# Substitutions in a minibinder against a Yersiniaceae antirestriction protein

The target is an antirestriction protein from Yersiniaceae.

Target sequence: MNQHRDTETNGLTATLVSDAQRIHFWPRYFGQVPKWALIEPQIFRWLDRLCDDYHGDFWDFYTLPNGGAFMVPGTEQDYVLFNALNGNGATVSREAAGITACLMTYSHCAC

Starting minibinder sequence: MSKKEIKILEEYFIKNMGTKNFSPEILKALIKYFGGSIPRLLEYVFIKIDYSEKFVKFIIKDLPDLKELIELAIKKAKNQ

Folding the sequences together gives this model.
Amino acid sequence: MNQHRDTETNGLTATLVSDAQRIHFWPRYFGQVPKWALIEPQIFRWLDRLCDDYHGDFWDFYTLPNGGAFMVPGTEQDYVLFNALNGNGATVSREAAGITACLMTYSHCAC
Amino acid sequence: MSKKEIKILEEYFIKNMGTKNFSPEILKALIKYFGGSIPRLLEYVFIKIDYSEKFVKFIIKDLPDLKELIELAIKKAKNQ
Repeated sequence: MNQHRDTETNGLTATLVSDAQRIHFWPRYFGQVPKWALIEPQIFRWLDRLCDDYHGDFWDFYTLPNGGAFMVPGTEQDYVLFNALNGNGATVSREAAGITACLMTYSHCAC
Repeated sequence: MSKKEIKILEEYFIKNMGTKNFSPEILKALIKYFGGSIPRLLEYVFIKIDYSEKFVKFIIKDLPDLKELIELAIKKAKNQ
């Protein structure tokens, strides 16, 4: 894997985590957070709540040079998100759908 | 993380976790590791030119308590 790829001039570039490194993803970034092993299932649950067309998937994991980490549903499509609790909705890219589920999980603190 | 971001996250976790019996050590860990991921992801979102205003409005509506962090991330992206 090429570890010296340039970041874009005006932005961050996300790096796909290899299959071999997936087992290290959550403990590396969140291992000192209580109940860190529940983060991944909570992300799946959030997308399931927000997207009627989502029925489970294999997700891709990404890291950021700023130390951020997120995951993205594996199917290449647009995702129609709808929050029944407040009527909020948007059609978003695969990456935006994954980032949304991650932000919901990180901000709602599954503790 | 900046001192301003830490303070925003501290107030956020206290507000949203209520009066649950968290030790100070657990709260510090939540803020440092779990909460720190929020500003890092927001920075990524707002640096990417292709993210639509519709996506940003969606996130603000669903996560209104993150508005100050979102505003900081937008400011950082404009200064890039």

All structures and effects on binding described here are computed rather than measured.

## Helices 2 and 3 and the adjoining loop

Relative to the starting design, Tyr44Gln + Phe58Asn is predicted to weaken the association with the target greatly. Tyr44, on binder helix 2, lies against target Leu12, Ala14, Leu64, Phe70 and Ile99 and hydrogen-bonds to Glu95. Phe58, on helix 3, covers target Leu81 and Asn88 through Ala90. The variant cannot be placed reliably, plausibly because smaller amides leave both patches uncovered. The starting sequence remains the working design.

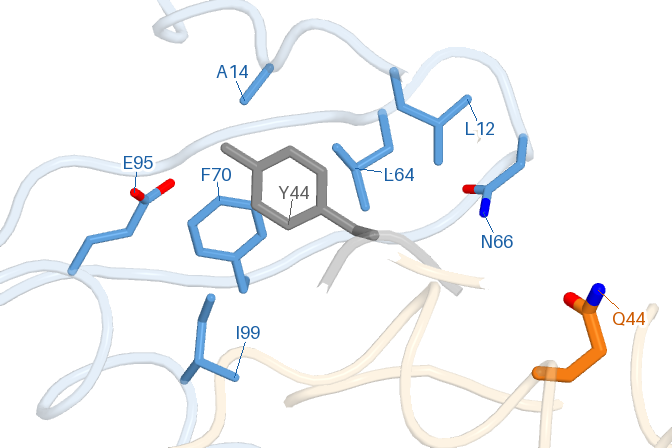
Tyr44Gln overlaid on the earlier pose, with the old side chain gray, the new one orange and target residues, including Leu12, Phe70 and Glu95, blue. Only one of the repeated predictions is pictured each time, with dashes for its possible hydrogen bonds; the discussion ignores those that don't recur across predictions.

The Phe55Glu variant is a much weaker predicted binder than the working design. Phe55, on helix 3, rests on target Val92 and Ala96. No dependable pose emerges with glutamate, which would presumably bury a charge against these nonpolar side chains.

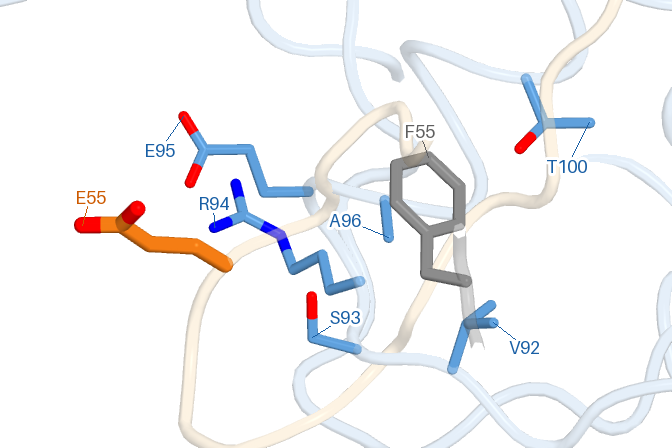
Phe55Glu overlaid on the earlier pose, near target Val92, Glu95 and Ala96.

Against the working design, Phe58Lys likely loses on binding by a wide margin. It removes the ring that covers target Leu81, Asn88, Gly89 and Ala90, and the bound arrangement becomes uncertain. As a single substitution, it suggests that this surface suits a flat hydrophobic group better than a flexible, charged one.

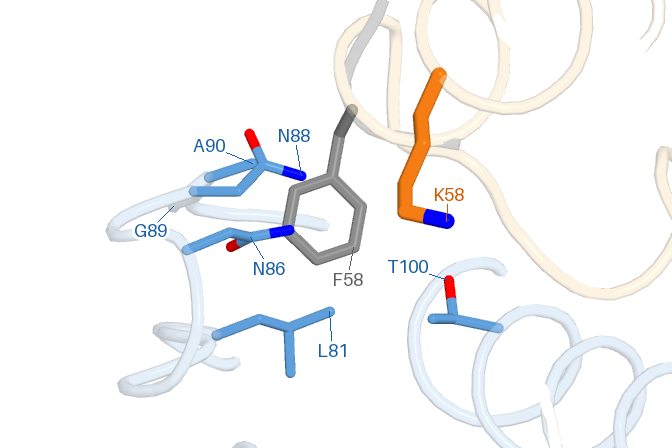
Phe58Lys superimposed on the earlier pose, beside target Leu81, Asn88, Gly89 and Ala90.

For the Tyr44Leu + Phe55Tyr variant, the interface is predicted to bind far worse. Leucine lacks both the ring that meets target Leu12 and Phe70 and the hydroxyl that reaches Glu95, while tyrosine at binder position 55 brings a polar group toward target Val92 and Ala96. The complex is not modelled reliably, and either substitution could be responsible.

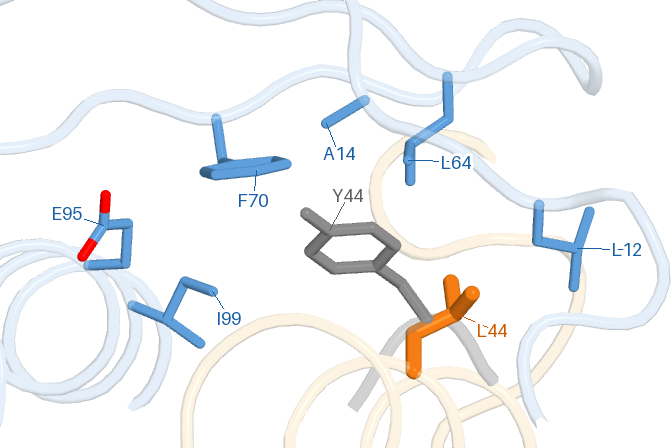
Tyr44Leu among target Leu12, Ala14, Leu64, Phe70, Glu95 and Ile99.

Introducing Asp62Glu + Leu63Phe sharply decreases the computed affinity. Asp62, on helix 3, hydrogen-bonds to target Asn83, Asn86 and Asn88, and Leu63, in the following loop, touches target Leu103 and Met104. Both substitutions keep the general chemistry but add size, so crowding is a possible cause, although there is no trustworthy pose to confirm it.

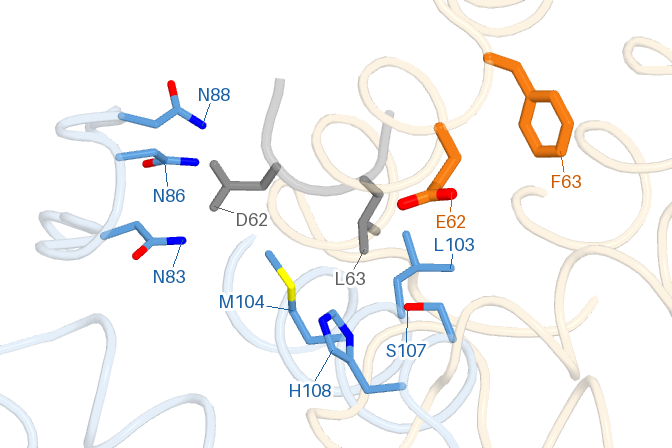
Asp62Glu + Leu63Phe overlaid on the earlier pose, with target Asn83, Asn86, Asn88, Leu103 and Met104.

Relative to the working design, Tyr33Gly + Asp62Lys greatly weakens the modelled association. Glycine removes the helix 2 ring that lies on target Gln32 and Val33, and it may also loosen the helix. Lysine puts a long cation where Asp62 accepts hydrogen bonds from the target asparagines. The variant's placement is uncertain, and the two effects cannot be separated.

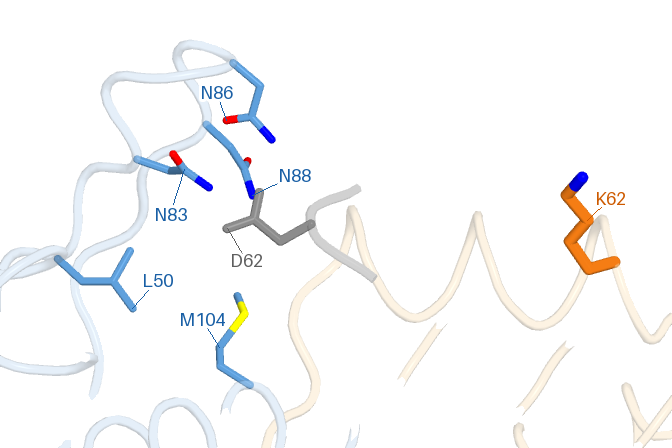
Asp62Lys superimposed on the earlier pose, near target Asn83, Asn86, Asn88 and Met104.

The Leu41Tyr + Phe58Asn variant is expected to be a far weaker binder than the working design. Leu41, on helix 2, sits among target Phe70, Leu103 and Tyr106, where tyrosine may be too large, and asparagine again takes the ring away from target Leu81 and Ala90. No reliable complex results, and the working design is still the starting sequence.

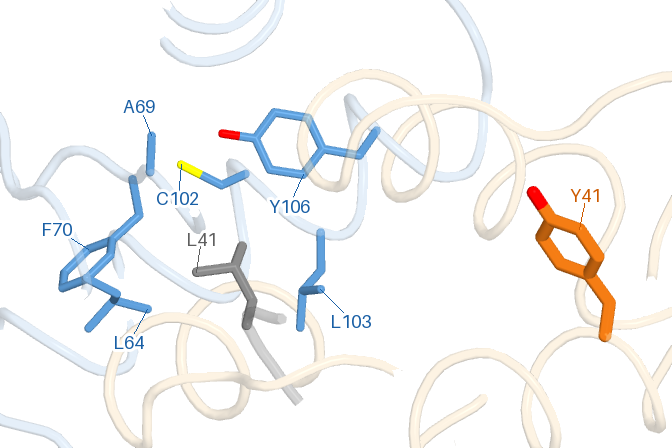
Leu41Tyr overlaid on the earlier pose, among target Phe70, Leu103 and Tyr106.

Against the working design, Ile59Leu likely wins on binding by a wide margin. Ile59, on helix 3, rests on target Thr100, whereas leucine only grazes Thr100 and Leu103. Elsewhere, binder Met17 loses contact with target Cys111, and binder Leu63 with target Leu103. These contacts do not explain the gain, though leucine's greater preference for helices may contribute. Ile59Leu is carried forward.

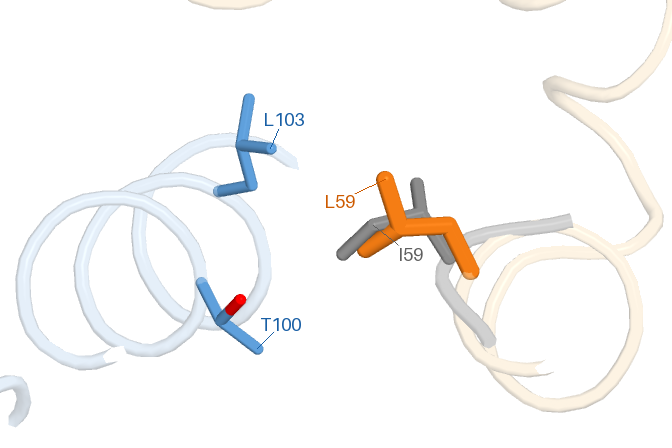
Ile59Leu beside target Thr100 and Leu103.

## The surfaces around target Tyr106 and Ile99

For the Phe34Leu + Leu63Phe variant, the modelled interface binds far worse than that of the new working design. Phe34, on helix 2, is surrounded by target Phe30, Val33, Ile39, Tyr106 and Cys109, a hydrophobic site that leucine may underfill. Phenylalanine at binder position 63 again adds bulk beside target Met104. Without a dependable pose, neither substitution can be singled out.

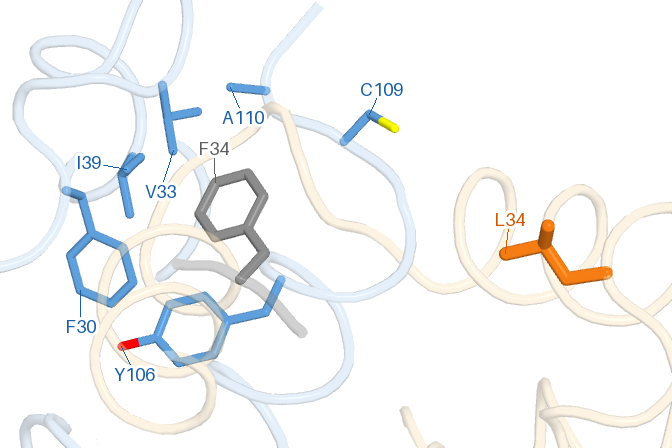
Phe34Leu overlaid on the earlier pose, among target Phe30, Val33, Ile39, Tyr106 and Cys109.

Introducing Phe13Leu decreases the predicted affinity. Phe13, on helix 1, makes only glancing contact with target Tyr106, and leucine keeps no consistent contact with the target. So small a change in contact explains little, but the ring may also help to hold neighboring binder side chains in place.

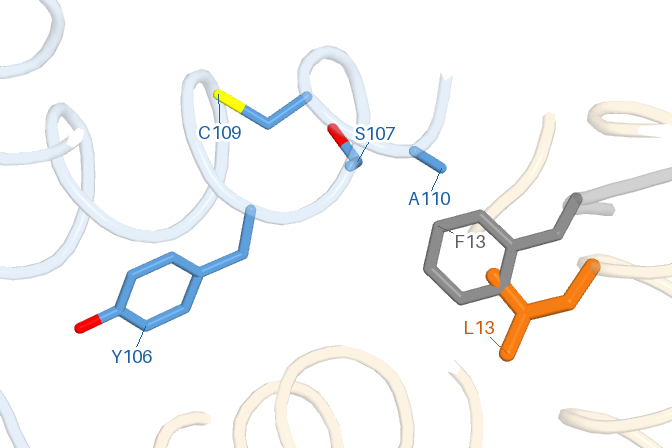
Phe13Leu near target Tyr106, Ser107 and Cys109.

Relative to the working design, Phe55Trp + Ala77Ile weakens the computed association. Tryptophan keeps the contacts with target Val92 and Ala96, reaches Ile99 and hydrogen-bonds to Thr100. Binder Tyr44 and Leu59 also gain packing, while Tyr33 loses target Val33. Position 77, on helix 4, has no lasting target contact with either side chain. The contacts do not account for the decline, which could reflect strain from either larger residue.

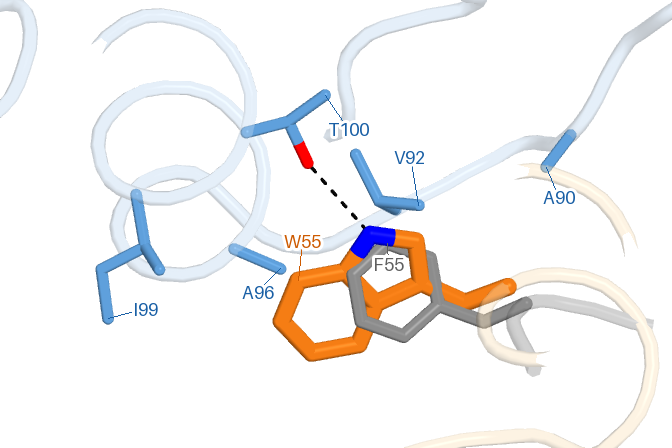
Phe55Trp with target Val92, Ala96, Ile99 and Thr100.

The Leu41Tyr variant, now with no accompanying substitution, is a much weaker predicted binder than the working design. Leucine fits against target Gly68, Phe70, Ile99, Leu103 and Tyr106. Tyrosine hydrogen-bonds to target Tyr106 and the Ala69 backbone but gives up Gly68 and Leu103. The binder shifts and makes new contacts elsewhere, while its Ile26 and Tyr33 come away from target Gln32 through Pro34. The new hydrogen bonds apparently cannot offset a poorer fit.

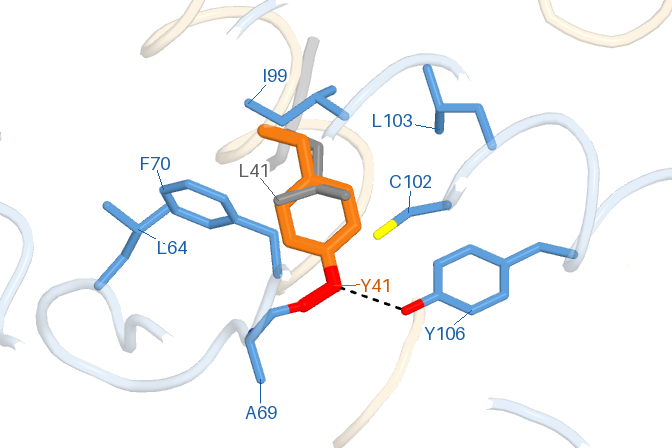
Leu41Tyr among target Ala69, Phe70, Ile99, Leu103 and Tyr106.

Against the working design, Phe13Tyr + Phe34Tyr likely wins on binding. Where Phe13 only brushes target Tyr106, Tyr13 hydrogen-bonds to that residue's backbone. Tyr34 retains the packing of Phe34 against target Phe30, Val33, Ile39, Tyr106 and Cys109. Adding a polar anchor while keeping both rings is a plausible explanation, but this step isolates neither substitution. Both join Ile59Leu in the working design.

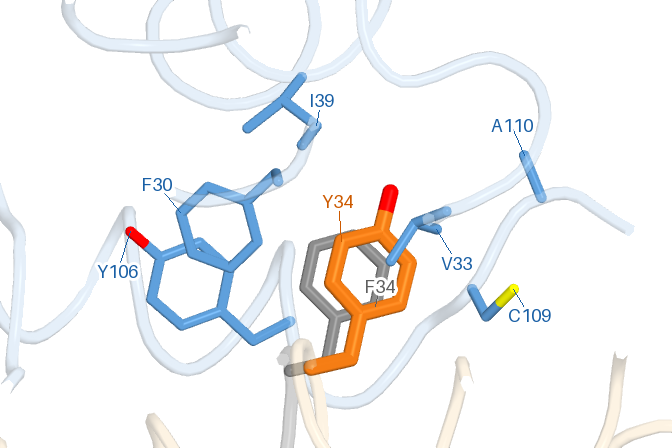
Phe34Tyr among target Phe30, Val33, Ile39, Tyr106 and Cys109.

## The edges and center of the interface

For the Tyr33Lys + Phe46Leu variant, the interface is predicted to bind worse. Tyr33 lies on target Gln32 and Val33, whereas lysine only skims Tyr29, Phe30 and Gln32. Binder Ser37 loses target Phe30, although Tyr34 gains a hydrogen bond to the backbone of target Thr105. The loss of ring packing may explain the result. Position 46, on helix 2, does not engage the target in either form but could act through the binder's fold.

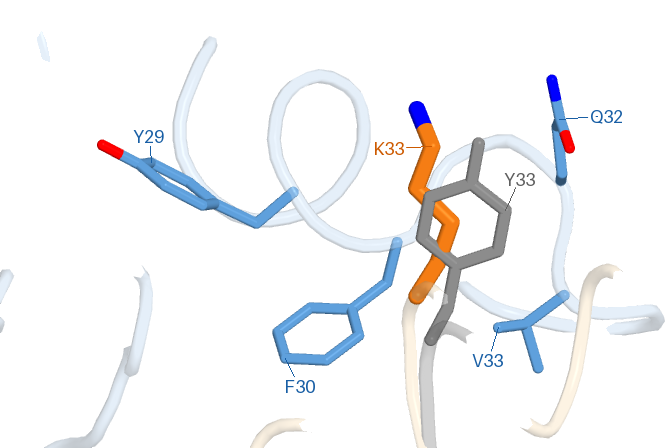
Tyr33Lys beside target Tyr29, Phe30, Gln32 and Val33.

Introducing Leu63Ile + Ala77Trp decreases the modelled affinity. Isoleucine touches target Leu103 as well as the Met104 that leucine contacts, and Trp77, like alanine, makes no stable target contact. Binder Tyr34 gains hydrogen bonds to the target backbone at Thr105 and His108, and binder Ala29 meets target Gln32, while binder Tyr33 and Leu41 lose target Val33 and Gly68, respectively. These mixed changes offer no clear cause.

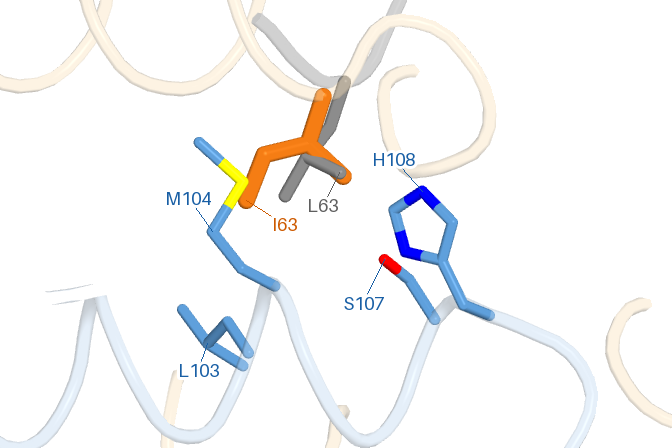
Leu63Ile near target Leu103, Met104, Ser107 and His108.

Relative to the working design, Leu41Ala + Ile49Val is predicted to weaken the association severely. Both substitutions shorten helix 2 side chains: Leu41 fills the site lined by target Phe70, Ile99, Leu103 and Tyr106, and Ile49 meets target Glu95 and Ala96. The variant has no well-defined placement. Alanine probably leaves a cavity, which together with the tyrosine result suggests a site sized for leucine, although valine may share the cost.

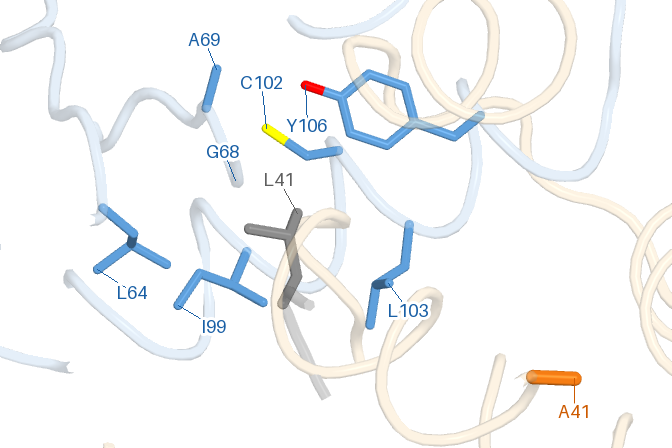
Leu41Ala superimposed on the earlier pose, among target Gly68, Ile99, Leu103 and Tyr106.

The Ala29Phe + Tyr44Trp variant is computed to be a far weaker binder than the working design. Ala29, on helix 2, lightly touches target Gln32 and Val33. Phenylalanine holds neither contact, and binder Tyr33 also loses target Val33. Trp44 keeps the tyrosine's hydrophobic partners and adds packing on target Glu95. The contacts change too little to explain so large a drop, though either bulkier ring may be hard to accommodate.

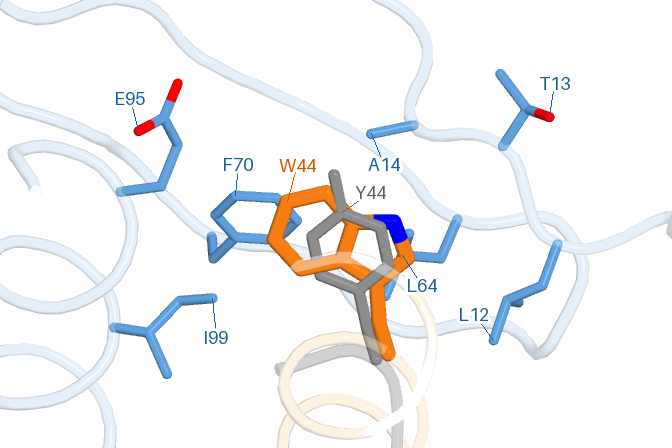
Tyr44Trp among target Leu12, Ala14, Leu64, Phe70, Glu95 and Ile99.

Against the working design, Tyr12Asp + Leu59Phe likely loses heavily on binding. Tyr12, on helix 1, lies against target Ser107 and hydrogen-bonds to its backbone, which the short, charged aspartate probably cannot reach. Leu59 sits at the edge of contact with target Thr100 and Leu103, where phenylalanine may not fit. The variant gives no reliable pose to distinguish these possibilities.

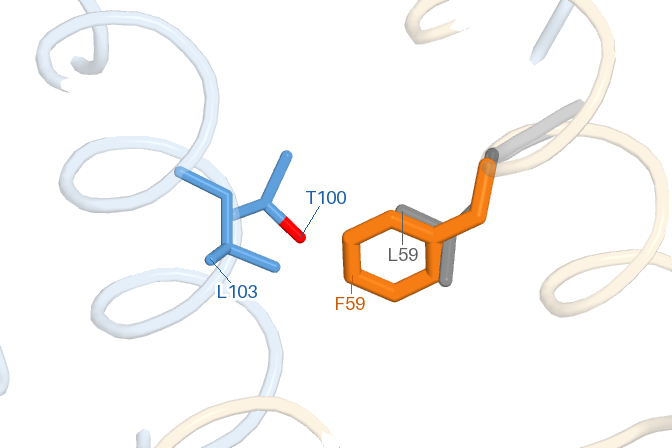
Leu59Phe beside target Thr100 and Leu103.

For the Asn16Arg + Asp62Gln variant, the interface is predicted to bind better. Asn16, on helix 1, has no persistent target contact, whereas the longer arginine lies against target His108 and hydrogen-bonds to the backbone of Ser107 and His108. Gln62 keeps the hydrogen bonds to target Asn83 and Asn86 but loses Asn88. Binder Phe58 and Lys61 also lose hydrogen bonds to that target region, while Phe55 gains target Ala90. Arginine's reach may outweigh these losses, but its effect is not isolated. Both substitutions are carried forward.

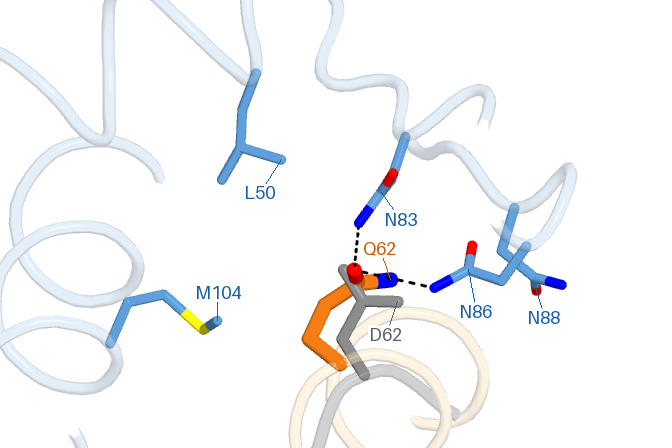
Asp62Gln with target Asn83, Asn86, Asn88 and Met104.

## The interface as a whole

The highest-ranked design carries Phe13Tyr + Asn16Arg + Phe34Tyr + Ile59Leu + Asp62Gln. It is predicted to bind far better than the starting design, and its interface is modelled with confidence.

Final sequence: MSKKEIKILEEYYIKRMGTKNFSPEILKALIKYYGGSIPRLLEYVFIKIDYSEKFVKFLIKQLPDLKELIELAIKKAKNQ

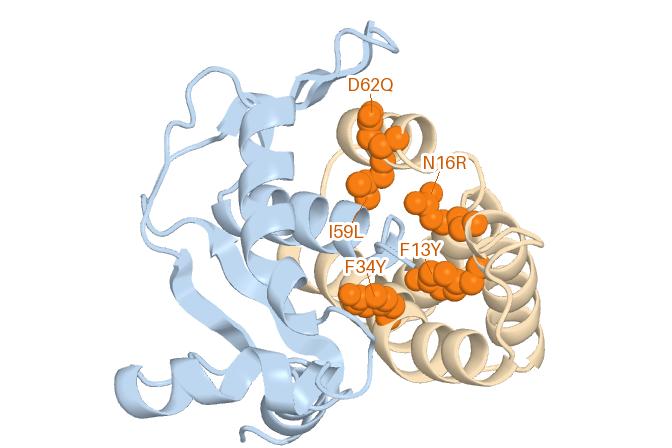
The whole final complex, with the target pale blue, the binder pale orange and the side chains that differ from the start as orange spheres.

The predictions favor a closely fitted hydrophobic core on binder helices 2 and 3. Single substitutions support leucine at position 41 against target Phe70, Leu103 and Tyr106, phenylalanine at 55 on target Val92 and Ala96, phenylalanine at 58 over target Leu81 and Ala90, and leucine rather than isoleucine at 59 beside target Thr100. Paired substitutions point, less directly, to tyrosine at 44 between target Leu12 and Phe70, aromatic rings at 33 and 34 around target Val33, and leucine at 63 on target Met104.

Around this core, the predictions favor side chains that form hydrogen bonds without moving the binder. Tyr12, Tyr13 and Arg16 on helix 1 reach the target backbone from Tyr106 to His108. At binder position 62, aspartate and glutamine both engage target Asn83 and Asn86, whereas glutamate and lysine appear only in pairs predicted to be much weaker.

The predictions argue against charged residues at binder positions 55 and 58, against replacing interface rings with smaller side chains, and against added bulk at 41. Extra contacts alone are a poor guide for this target, since the variants carrying Tyr41 or Trp55 can form new hydrogen bonds and still lose predicted affinity.